User: The target is a heavy metal transport/detoxification protein from Chitinophagaceae: MKYSIVIVLLLASNLLLAQMPKQQWVTIKSANLKCWECKERLDKFLAVENKGSMESGMIQWKINLLQGEIKIQYWPDRTDESTIKAAINNAGFDADEEKALEESYKKLPPICKRAEDGGGPKPKQPCHIQPYN

The starting binder is a nanobody: QVQLVESGGGLVQAGGSLRLSCAASGRTFSKYIMAWFRQAPGKEREFVAAVTGGGVAYYADSVKGRFTISRDNAKNTVFLQMNSLKPEDTAVYYCAASRRMRGLFAPDGYGYWGQGTQVTVSS

Backbone model:
């Protein structure tokens, strides 16, 4: 009788391990994420959302300002692409086809607005490089 | 920016079921994390369940397996299916909404609240 209970417990443990979620990556394009100041703003916002907590489900993210792109690694049992896009929108940035929350967008520095609103790099004035101090 | 109205509360005998609904008004419902909290007399408001815009759900240990949170983003509605109800589940249930991904299990993580609906479970 003892070995039957142990065998059942061992089998149950193996099944639980086999069902552990895999980490996933998502790539999100952002029309108004082109300048270093905007990267700093988004990094700070997402860091606050992520507080080192498992609640957010985000593991890490990489911003490519030349491509206006965010690559995010996450736990799919704690968050999803839609929720991550919503967080980006709440920071004031477009996320693929989803537009930024208007209230947050309006508070962005002018350089972080969409090109049609006067934001982004200007001729002979690159903005994707970290400024000196 | 969002207004929340709960419904579906009432009196039910232990072992019974109730389904709460929360209608949300305003734009961008799918961008909010939605939650249910409850408050019994003399107690602090406590977390019950939350669901992300994409449908990932969280539950308090005390309700896990008995309660199911869900949402219909097309109808701007969040639901709480409550099964196997116990007298300890008696409380005012509040719908809440947050734009944040953090603090999901505490009331201060949520910026928008409904007025609450009473659930009473008789023994």
């Amino acid at each position: 009788m003892k070995y039957s209970i142990v065998i059942v417990l061992l089998l149950a443990s193996n099944l639980l391990l086999a069902q552990m979620p895999k980490q996933q990556w998502v790539t999100i394009k952002s029309a108004n994420l082109k300048c270093w100041e905007c990267k700093e703003r988004l990094d700070k916002f997402l860091a606050v959302e992520n507080k080192g907590s498992m609640e957010s489900g985000m593991i890490q993210w990489k911003i490519n300002l030349l491509q206006g792109e965010i690559k995010i690694q996450y736990w799919p049992d704690r968050t999803d692409e839609s929720t991550i896009k919503a967080a980006i929108n709440n920071a004031g940035f477009d996320a693929d086809e989803e537009k930024a929350l208007e209230e947050s967008y309006k508070k962005l520095p002018p350089i972080c607005k969409r090109a049609e609103d006067g934001g982004g790099p200007k001729p002979k004035q690159p903005c994707h490089i970290q400024p000196y101090n | 920016q969002v207004q929340l109205v709960e419904s579906g509360g009432g009196l039910v005998q232990a072992g019974g079921s109730l389904r709460l609904s929360c209608a949300a008004s305003g734009r961008t419902f799918s961008k909010y994390i939605m939650a249910w909290f409850r408050q019994a007399p003399g107690k602090e408001r406590e977390f019950v369940a939350a669901v992300t815009g994409g449908g990932v759900a969280y539950y308090a240990d005390s309700v896990k397996g008995r309660f199911t949170i869900s949402r219909d983003n097309a109808k701007n509605t969040v639901f709480l299916q409550m099964n196997s109800l116990k007298p300890e589940d008696t409380a005012v249930y509040y719908c809440a909404a947050s734009r944040r991904m953090r603090g999901l299990f505490a009331p201060d993580g949520y910026g928008y609240w409904g007025q609450g609906t009473q659930v009473t479970v008789s023994s």

Where does it sit?

Model: It covers helical target residues, including Glu49, Glu55, Thr83 and Asn90, and loop residues, notably Pro76 to Asp80. The nanobody, numbered sequentially along its chain, uses all three binding loops, CDR1 to CDR3. Every structure and outcome here is a model's prediction, plausible but untested by experiment.

User: Call the best design so far the template. What do T52P and F105M do in round one?

Model: Thr52 in CDR2 hydrogen-bonds to target Asp80, and Phe105 in CDR3 rests against target Glu55. The pair ranks far lower than the starting design, which remains the template. No reliable pose emerges. Proline lacks the hydroxyl that suits an aspartate, but either change could be responsible.

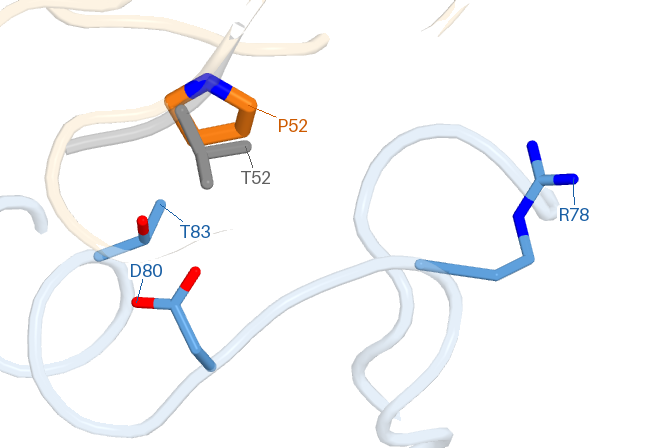
T52P overlaid on the earlier pose, with the old side chain gray, the new one orange, and target Arg78, Asp80 and Thr83 blue. In every panel, a dashed line is a polar contact in that particular model; some don't hold up in repeat predictions, and the text doesn't count them.

User: What about Y58H with R100S?

Model: Tyr58 in CDR2 lies against target Arg78 and hydrogen-bonds to the target backbone there and at Glu55. Arg100 in CDR3 only grazes target Glu49. This round is predicted to improve binding, so both changes enter the template.

His58 keeps the Arg78 contacts but not the Glu55 bond, while Ser100 hydrogen-bonds to Glu49. Binder Lys31 gains a salt bridge to target Glu98, the backbone of binder Gly54 bonds to target Ser82, and binder Arg102 loses its salt bridge to Glu49. Smaller side chains may let the loops settle differently, though neither change can be credited alone.

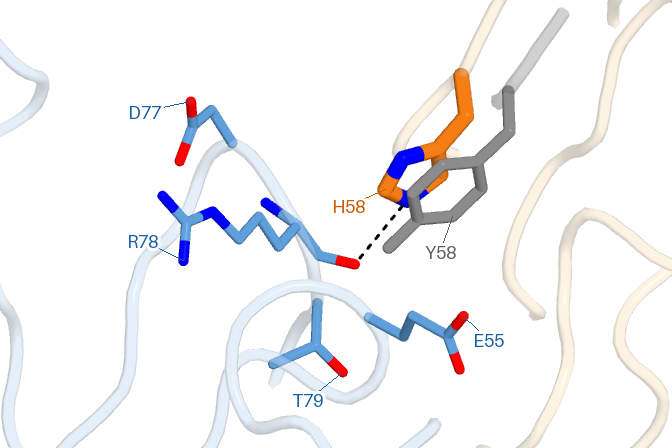
Y58H beside target Glu55, Asp77, Arg78 and Thr79.

User: And V56P with R102I?

Model: Val56 in CDR2 nestles against the target loop from Asp77 to Asp80, and Arg102 in CDR3 leans on target Val48 and Glu49. The variant scores far below the template and cannot be placed with confidence. Proline may distort CDR2, or isoleucine may suit the acidic Glu49 less well than arginine does.

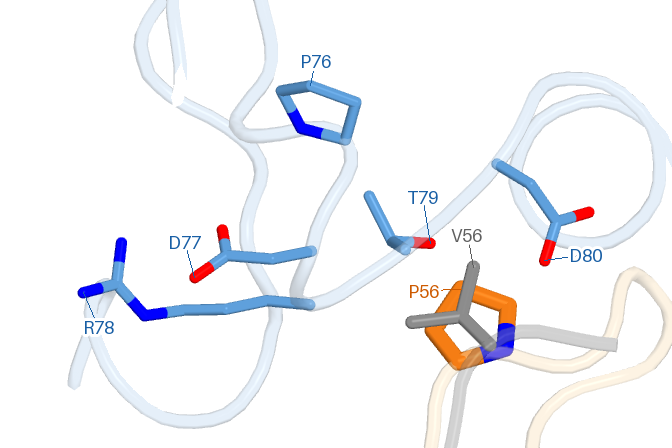
V56P with the target loop from Pro76 to Asp80.

User: How does G53P fare alone?

Model: Gly53 in CDR2 makes only glancing contact with target Ser82 and Thr83. The change is computed to be favorable and is carried forward. Pro53 sits against both residues, although binder Gly54 loses its bond to Ser82. The ring probably supplies contact surface that glycine lacks, and may also steady the loop.

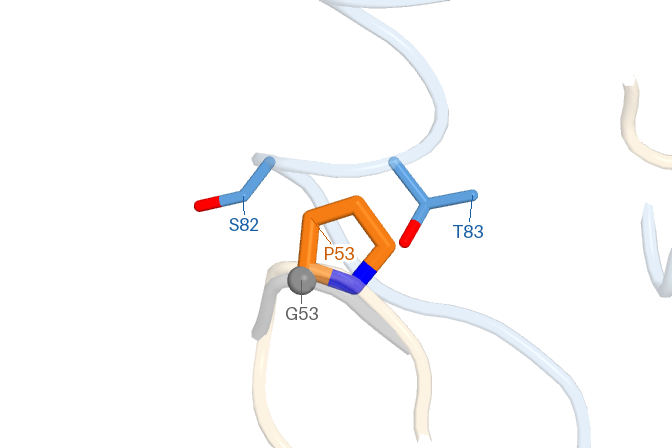
G53P next to target Ser82 and Thr83.

User: What happens with V56Y and L104R?

Model: Val56 spans target Asp77 to Asp80, while Leu104 in CDR3 touches target Glu55 and bonds to it through its own backbone. The pair ranks much lower and is dropped.

Tyr56 reaches only Asp77 and Arg78, and Arg104 stays against Glu55, bonding to that residue's backbone. New contacts appear, including a bond from binder Thr52 to target Thr83, but binder Pro53 leaves target Ser82, and binder Gly54 and His58 lose their bonds to the target loop. Tyrosine's bulk may displace CDR2, though its effect is not isolated.

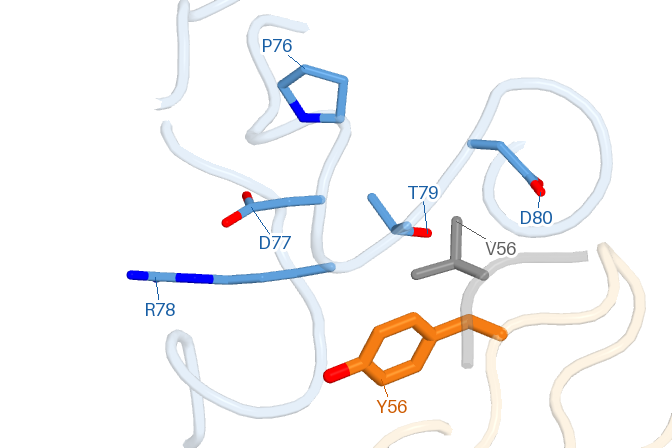
V56Y alongside target residues Pro76 to Asp80.

User: What do S100R and G111A do?

Model: Ser100 hydrogen-bonds to target Glu49, and Gly111, also in CDR3, has no lasting contact with the target. This variant scores above the template and replaces it. Arg100 forms a salt bridge with Glu49, while Ala111 stays off the interface.

Charge pairing is a plausible reason, yet the same arginine hardly reaches Glu49 in the starting design. Its altered surroundings may matter, including any effect of alanine on the loop's shape.

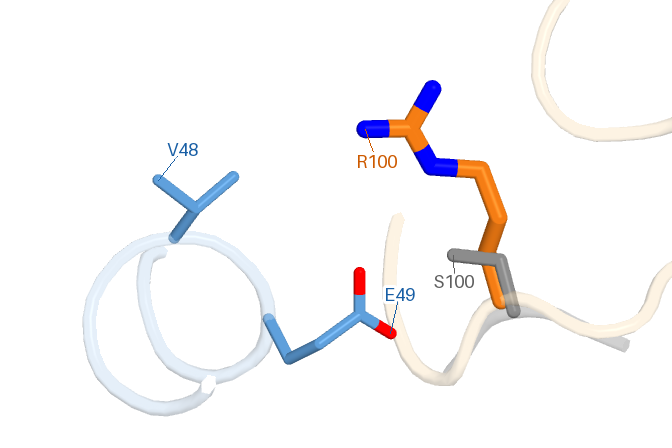
S100R near target Val48 and Glu49.

User: How about Y32K with M101Y?

Model: Tyr32 in CDR1 makes no consistent target contact. Met101 in CDR3 lies among target Glu49, Ser56, Met58, Thr83 and Ala87, its backbone bonded to Glu49. The changes are predicted to impair binding severely, and neither is kept. The model finds no dependable pose, perhaps because a rigid ring fits poorly where flexible methionine sits.

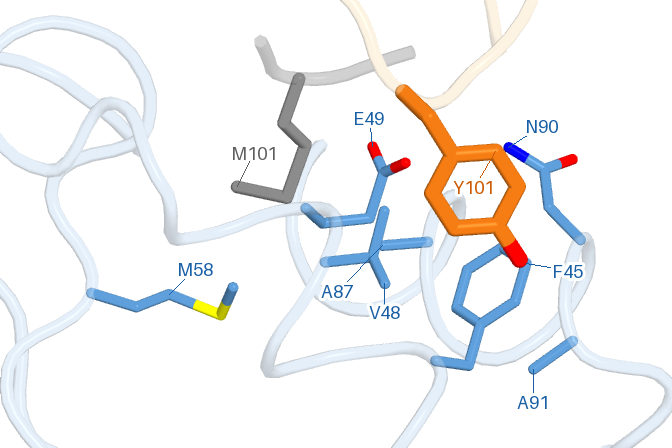
M101Y superimposed on the earlier pose, among target residues including Phe45, Glu49, Met58 and Ala87.

User: And R100G with F105R?

Model: Arg100 pairs with target Glu49, and Phe105 lies against target Glu55. This round is computed to be strongly unfavorable, so the template stands. With the pose uncertain, the cause is too. Glycine removes the salt bridge and may loosen CDR3, while arginine may be a poor substitute for the aromatic ring.

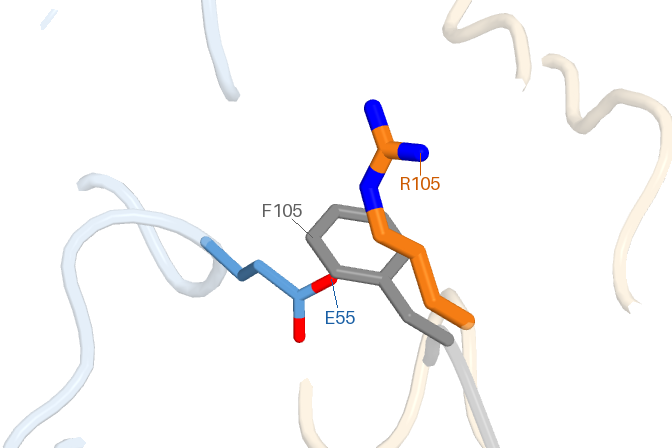
F105R beside target Glu55.

User: What comes of R99F and G103L?

Model: Arg99 in CDR3 hydrogen-bonds to target Asn90 through both backbone and side chain, and rests against it and target Leu101. The backbone of binder Gly103 bonds to target Glu55. The variant ranks far lower and is set aside.

Both backbone bonds survive, and Phe99 still touches Asn90. However, the side-chain bond and the Leu101 contact disappear, and binder Thr52 comes away from target Thr83. Losing arginine's reach and polar tip probably contributes, though Leu103 may too.

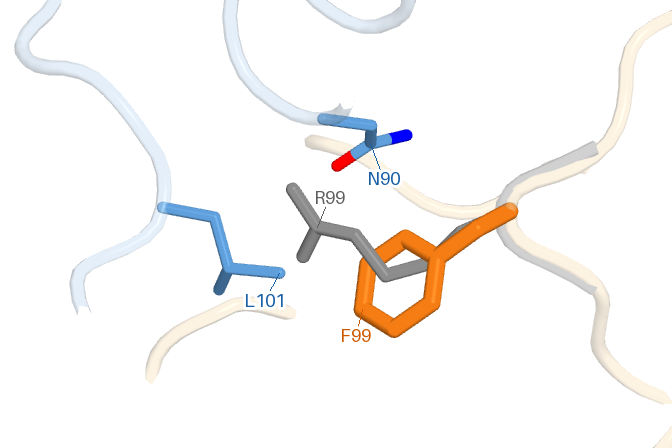
R99F with target Asn90 and Leu101.

User: What does M101Y do by itself?

Model: Met101 occupies the patch around target Ser56, Met58, Thr83 and Ala87. Tyrosine scores far below it, so methionine stays. Tyr101 keeps Thr83, Ala87 and the backbone bond to target Glu49, and picks up target Ser53 and Ala86, but leaves Ser56 and Met58. Binder Leu104 also loses its bond to target Glu55.

The ring seems to sit differently and shift CDR3. This change could by itself account for the result with Y32K.

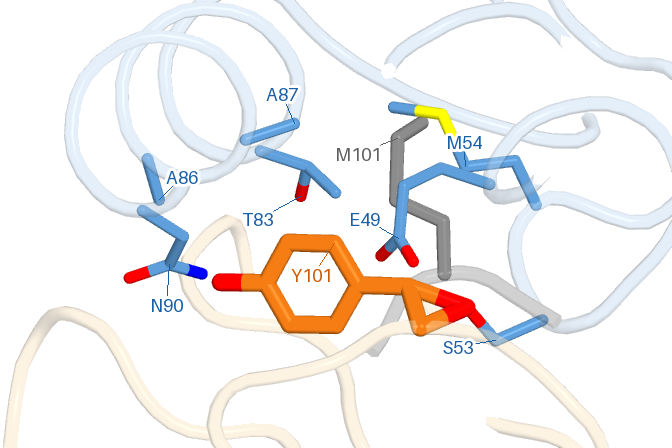
M101Y amid target residues including Glu49, Ser53, Thr83, Ala86 and Ala87.

User: And G103K alone?

Model: Gly103 offers a backbone hydrogen bond to target Glu55. The change is computed to be unfavorable and is not adopted. Lys103 keeps that bond and gains no salt bridge, so the contacts do not explain the drop. The loop may need a backbone shape that comes more easily to glycine.

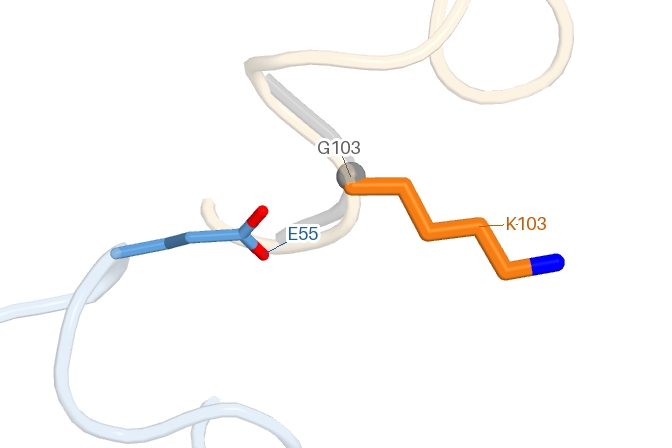
G103K next to target Glu55.

User: How do V56E and F105Y fare?

Model: Val56 contacts target Asp77 to Asp80, and Phe105 contacts target Glu55. The pair is predicted to impair binding greatly, leaving the template unchanged. There is no trustworthy pose to inspect. Glutamate could be repelled by the two aspartates, although tyrosine's added hydroxyl cannot be ruled out.

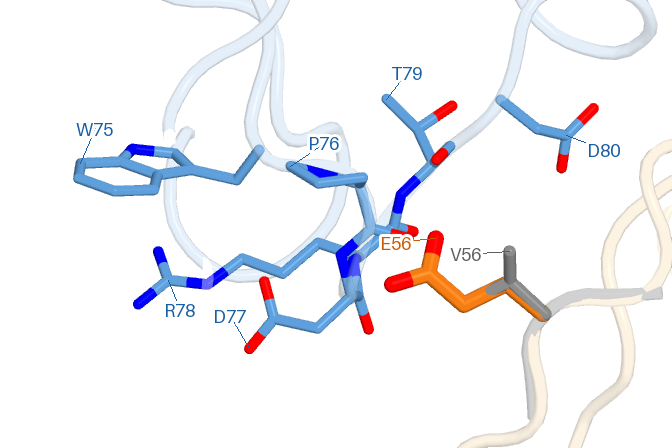
V56E laid over the earlier pose, with target Trp75 to Asp80.

User: What about K31G with R99L?

Model: Lys31 in CDR1 touches target Ala86, hydrogen-bonds to target Asn89 and forms a salt bridge with target Glu98. Arg99 engages target Asn90 and Leu101. The variant ranks much lower and is discarded, with its placement unresolved. Both changes remove long, positive side chains, so lost polar contacts are a likely cause.

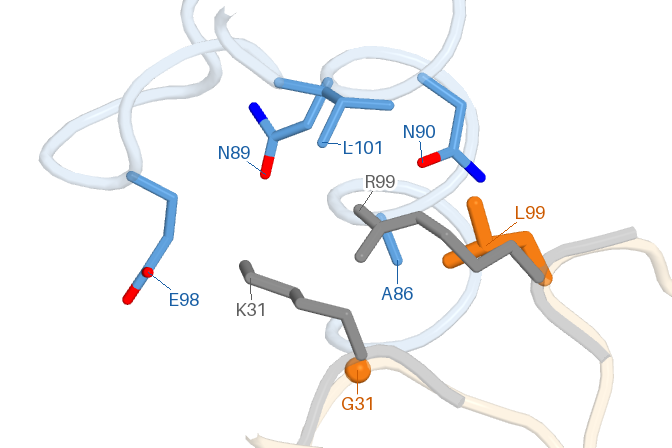
R99L and K31G mapped onto the earlier pose, with target Ala86, Asn89, Asn90, Glu98 and Leu101.

User: What does R99Y do alone?

Model: Arg99 bonds to target Asn90 and extends to target Leu101. Replacing it is computed to be highly unfavorable, so arginine remains. Like phenylalanine, Tyr99 stays against Asn90 with its backbone bond intact but loses the side-chain bond and Leu101. Binder Thr52 again parts from target Thr83. This suggests that an aromatic ring, even with a hydroxyl, cannot reproduce arginine's geometry.

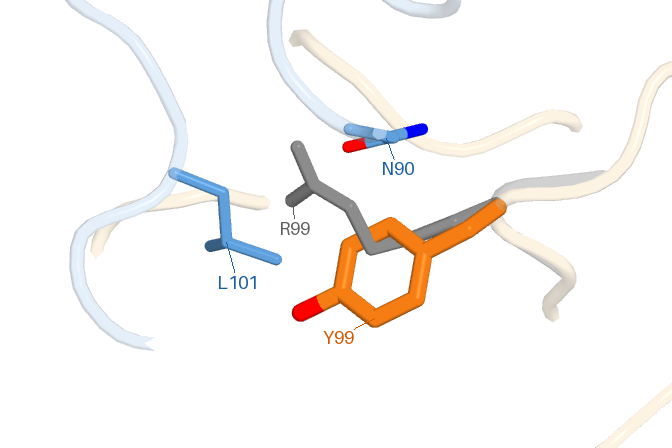
R99Y near target Asn90 and Leu101.

User: And R99Y together with F105K?

Model: In the template, Arg99 meets target Asn90 and Leu101, and Phe105 meets target Glu55. The combination scores far below it and is not kept. Tyr99 shows the same losses at Asn90 and Leu101, and Lys105 finds no stable partner, so opposite charge alone seems insufficient to engage Glu55. Binder Lys31 trades its salt bridge with target Glu98 for a bond to the backbone of target Lys99, and binder Val56 loses target Asp77. R99Y alone could explain the outcome.

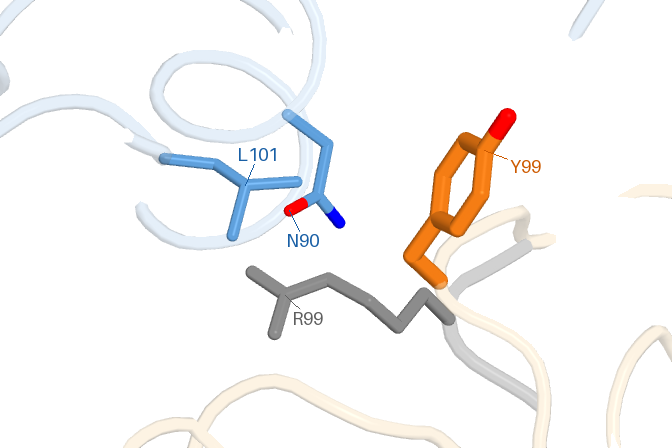
R99Y in this variant, with target Asn90 and Leu101.

User: What happens with K31G and G55L?

Model: Lys31 engages target Ala86, Asn89 and Glu98, while Gly55 in CDR2 just brushes target Asp80. The pair ranks far lower, and the template holds. No convincing pose forms. Both variants containing K31G fare poorly, which points toward the lysine without isolating it, since leucine might also crowd Asp80.

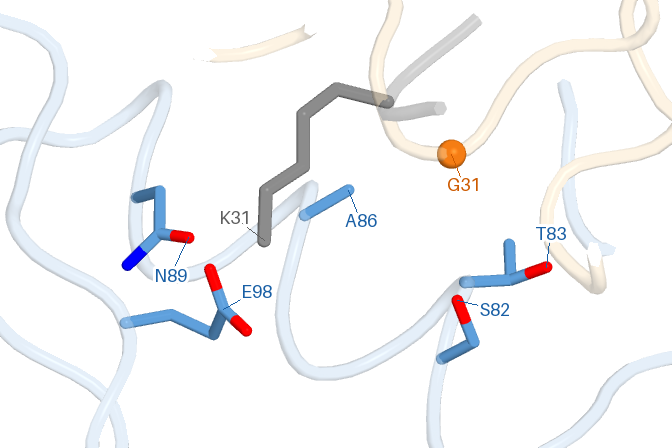
K31G with target Ser82, Thr83, Ala86, Asn89 and Glu98.

User: Which design comes out best overall?

Model: The template carrying G53P, Y58H and G111A, with Arg100 restored, ranks far higher than the start and has a confidently predicted interface.

Its sequence is: QVQLVESGGGLVQAGGSLRLSCAASGRTFSKYIMAWFRQAPGKEREFVAAVTPGGVAHYADSVKGRFTISRDNAKNTVFLQMNSLKPEDTAVYYCAASRRMRGLFAPDGYAYWGQGTQVTVSS

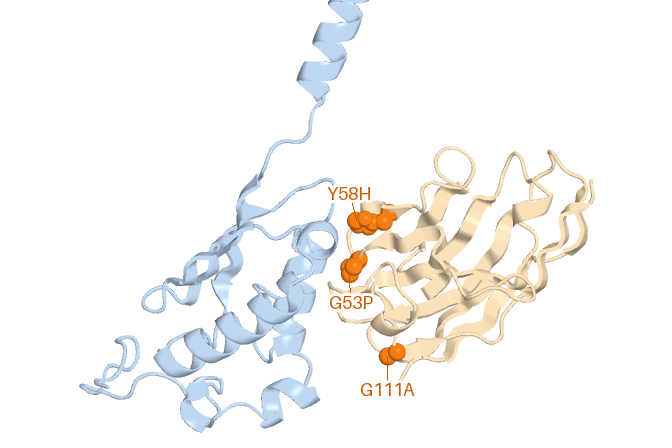
The whole final complex, with the target pale blue, the binder pale orange and side chains that differ from the start as orange spheres.

User: So what does this target want from a binder?

Model: The predictions favor long, positive side chains where they reach specific partners: Lys31 at target Asn89 and Glu98, Arg99 at target Asn90 and Leu101, and Arg100 at target Glu49. They also favor flexible, nonpolar Met101 beside target Met58, followed by a CDR3 stretch in which Gly103 and Leu104 offer backbone bonds to target Glu55 and Phe105 rests against it.

In CDR2 they favor a compact fit, with Thr52 bonded to target Asp80, Pro53 against target Ser82 and Thr83, and Val56 and His58 along the loop around target Arg78.

Single changes give the clearest predicted advice for the binder: use proline at 53, and avoid tyrosine at 99 or 101 and lysine at 103. Paired changes argue more tentatively against proline at 52 or 56, a bulky or acidic residue at 56, and replacing Lys31 or Phe105.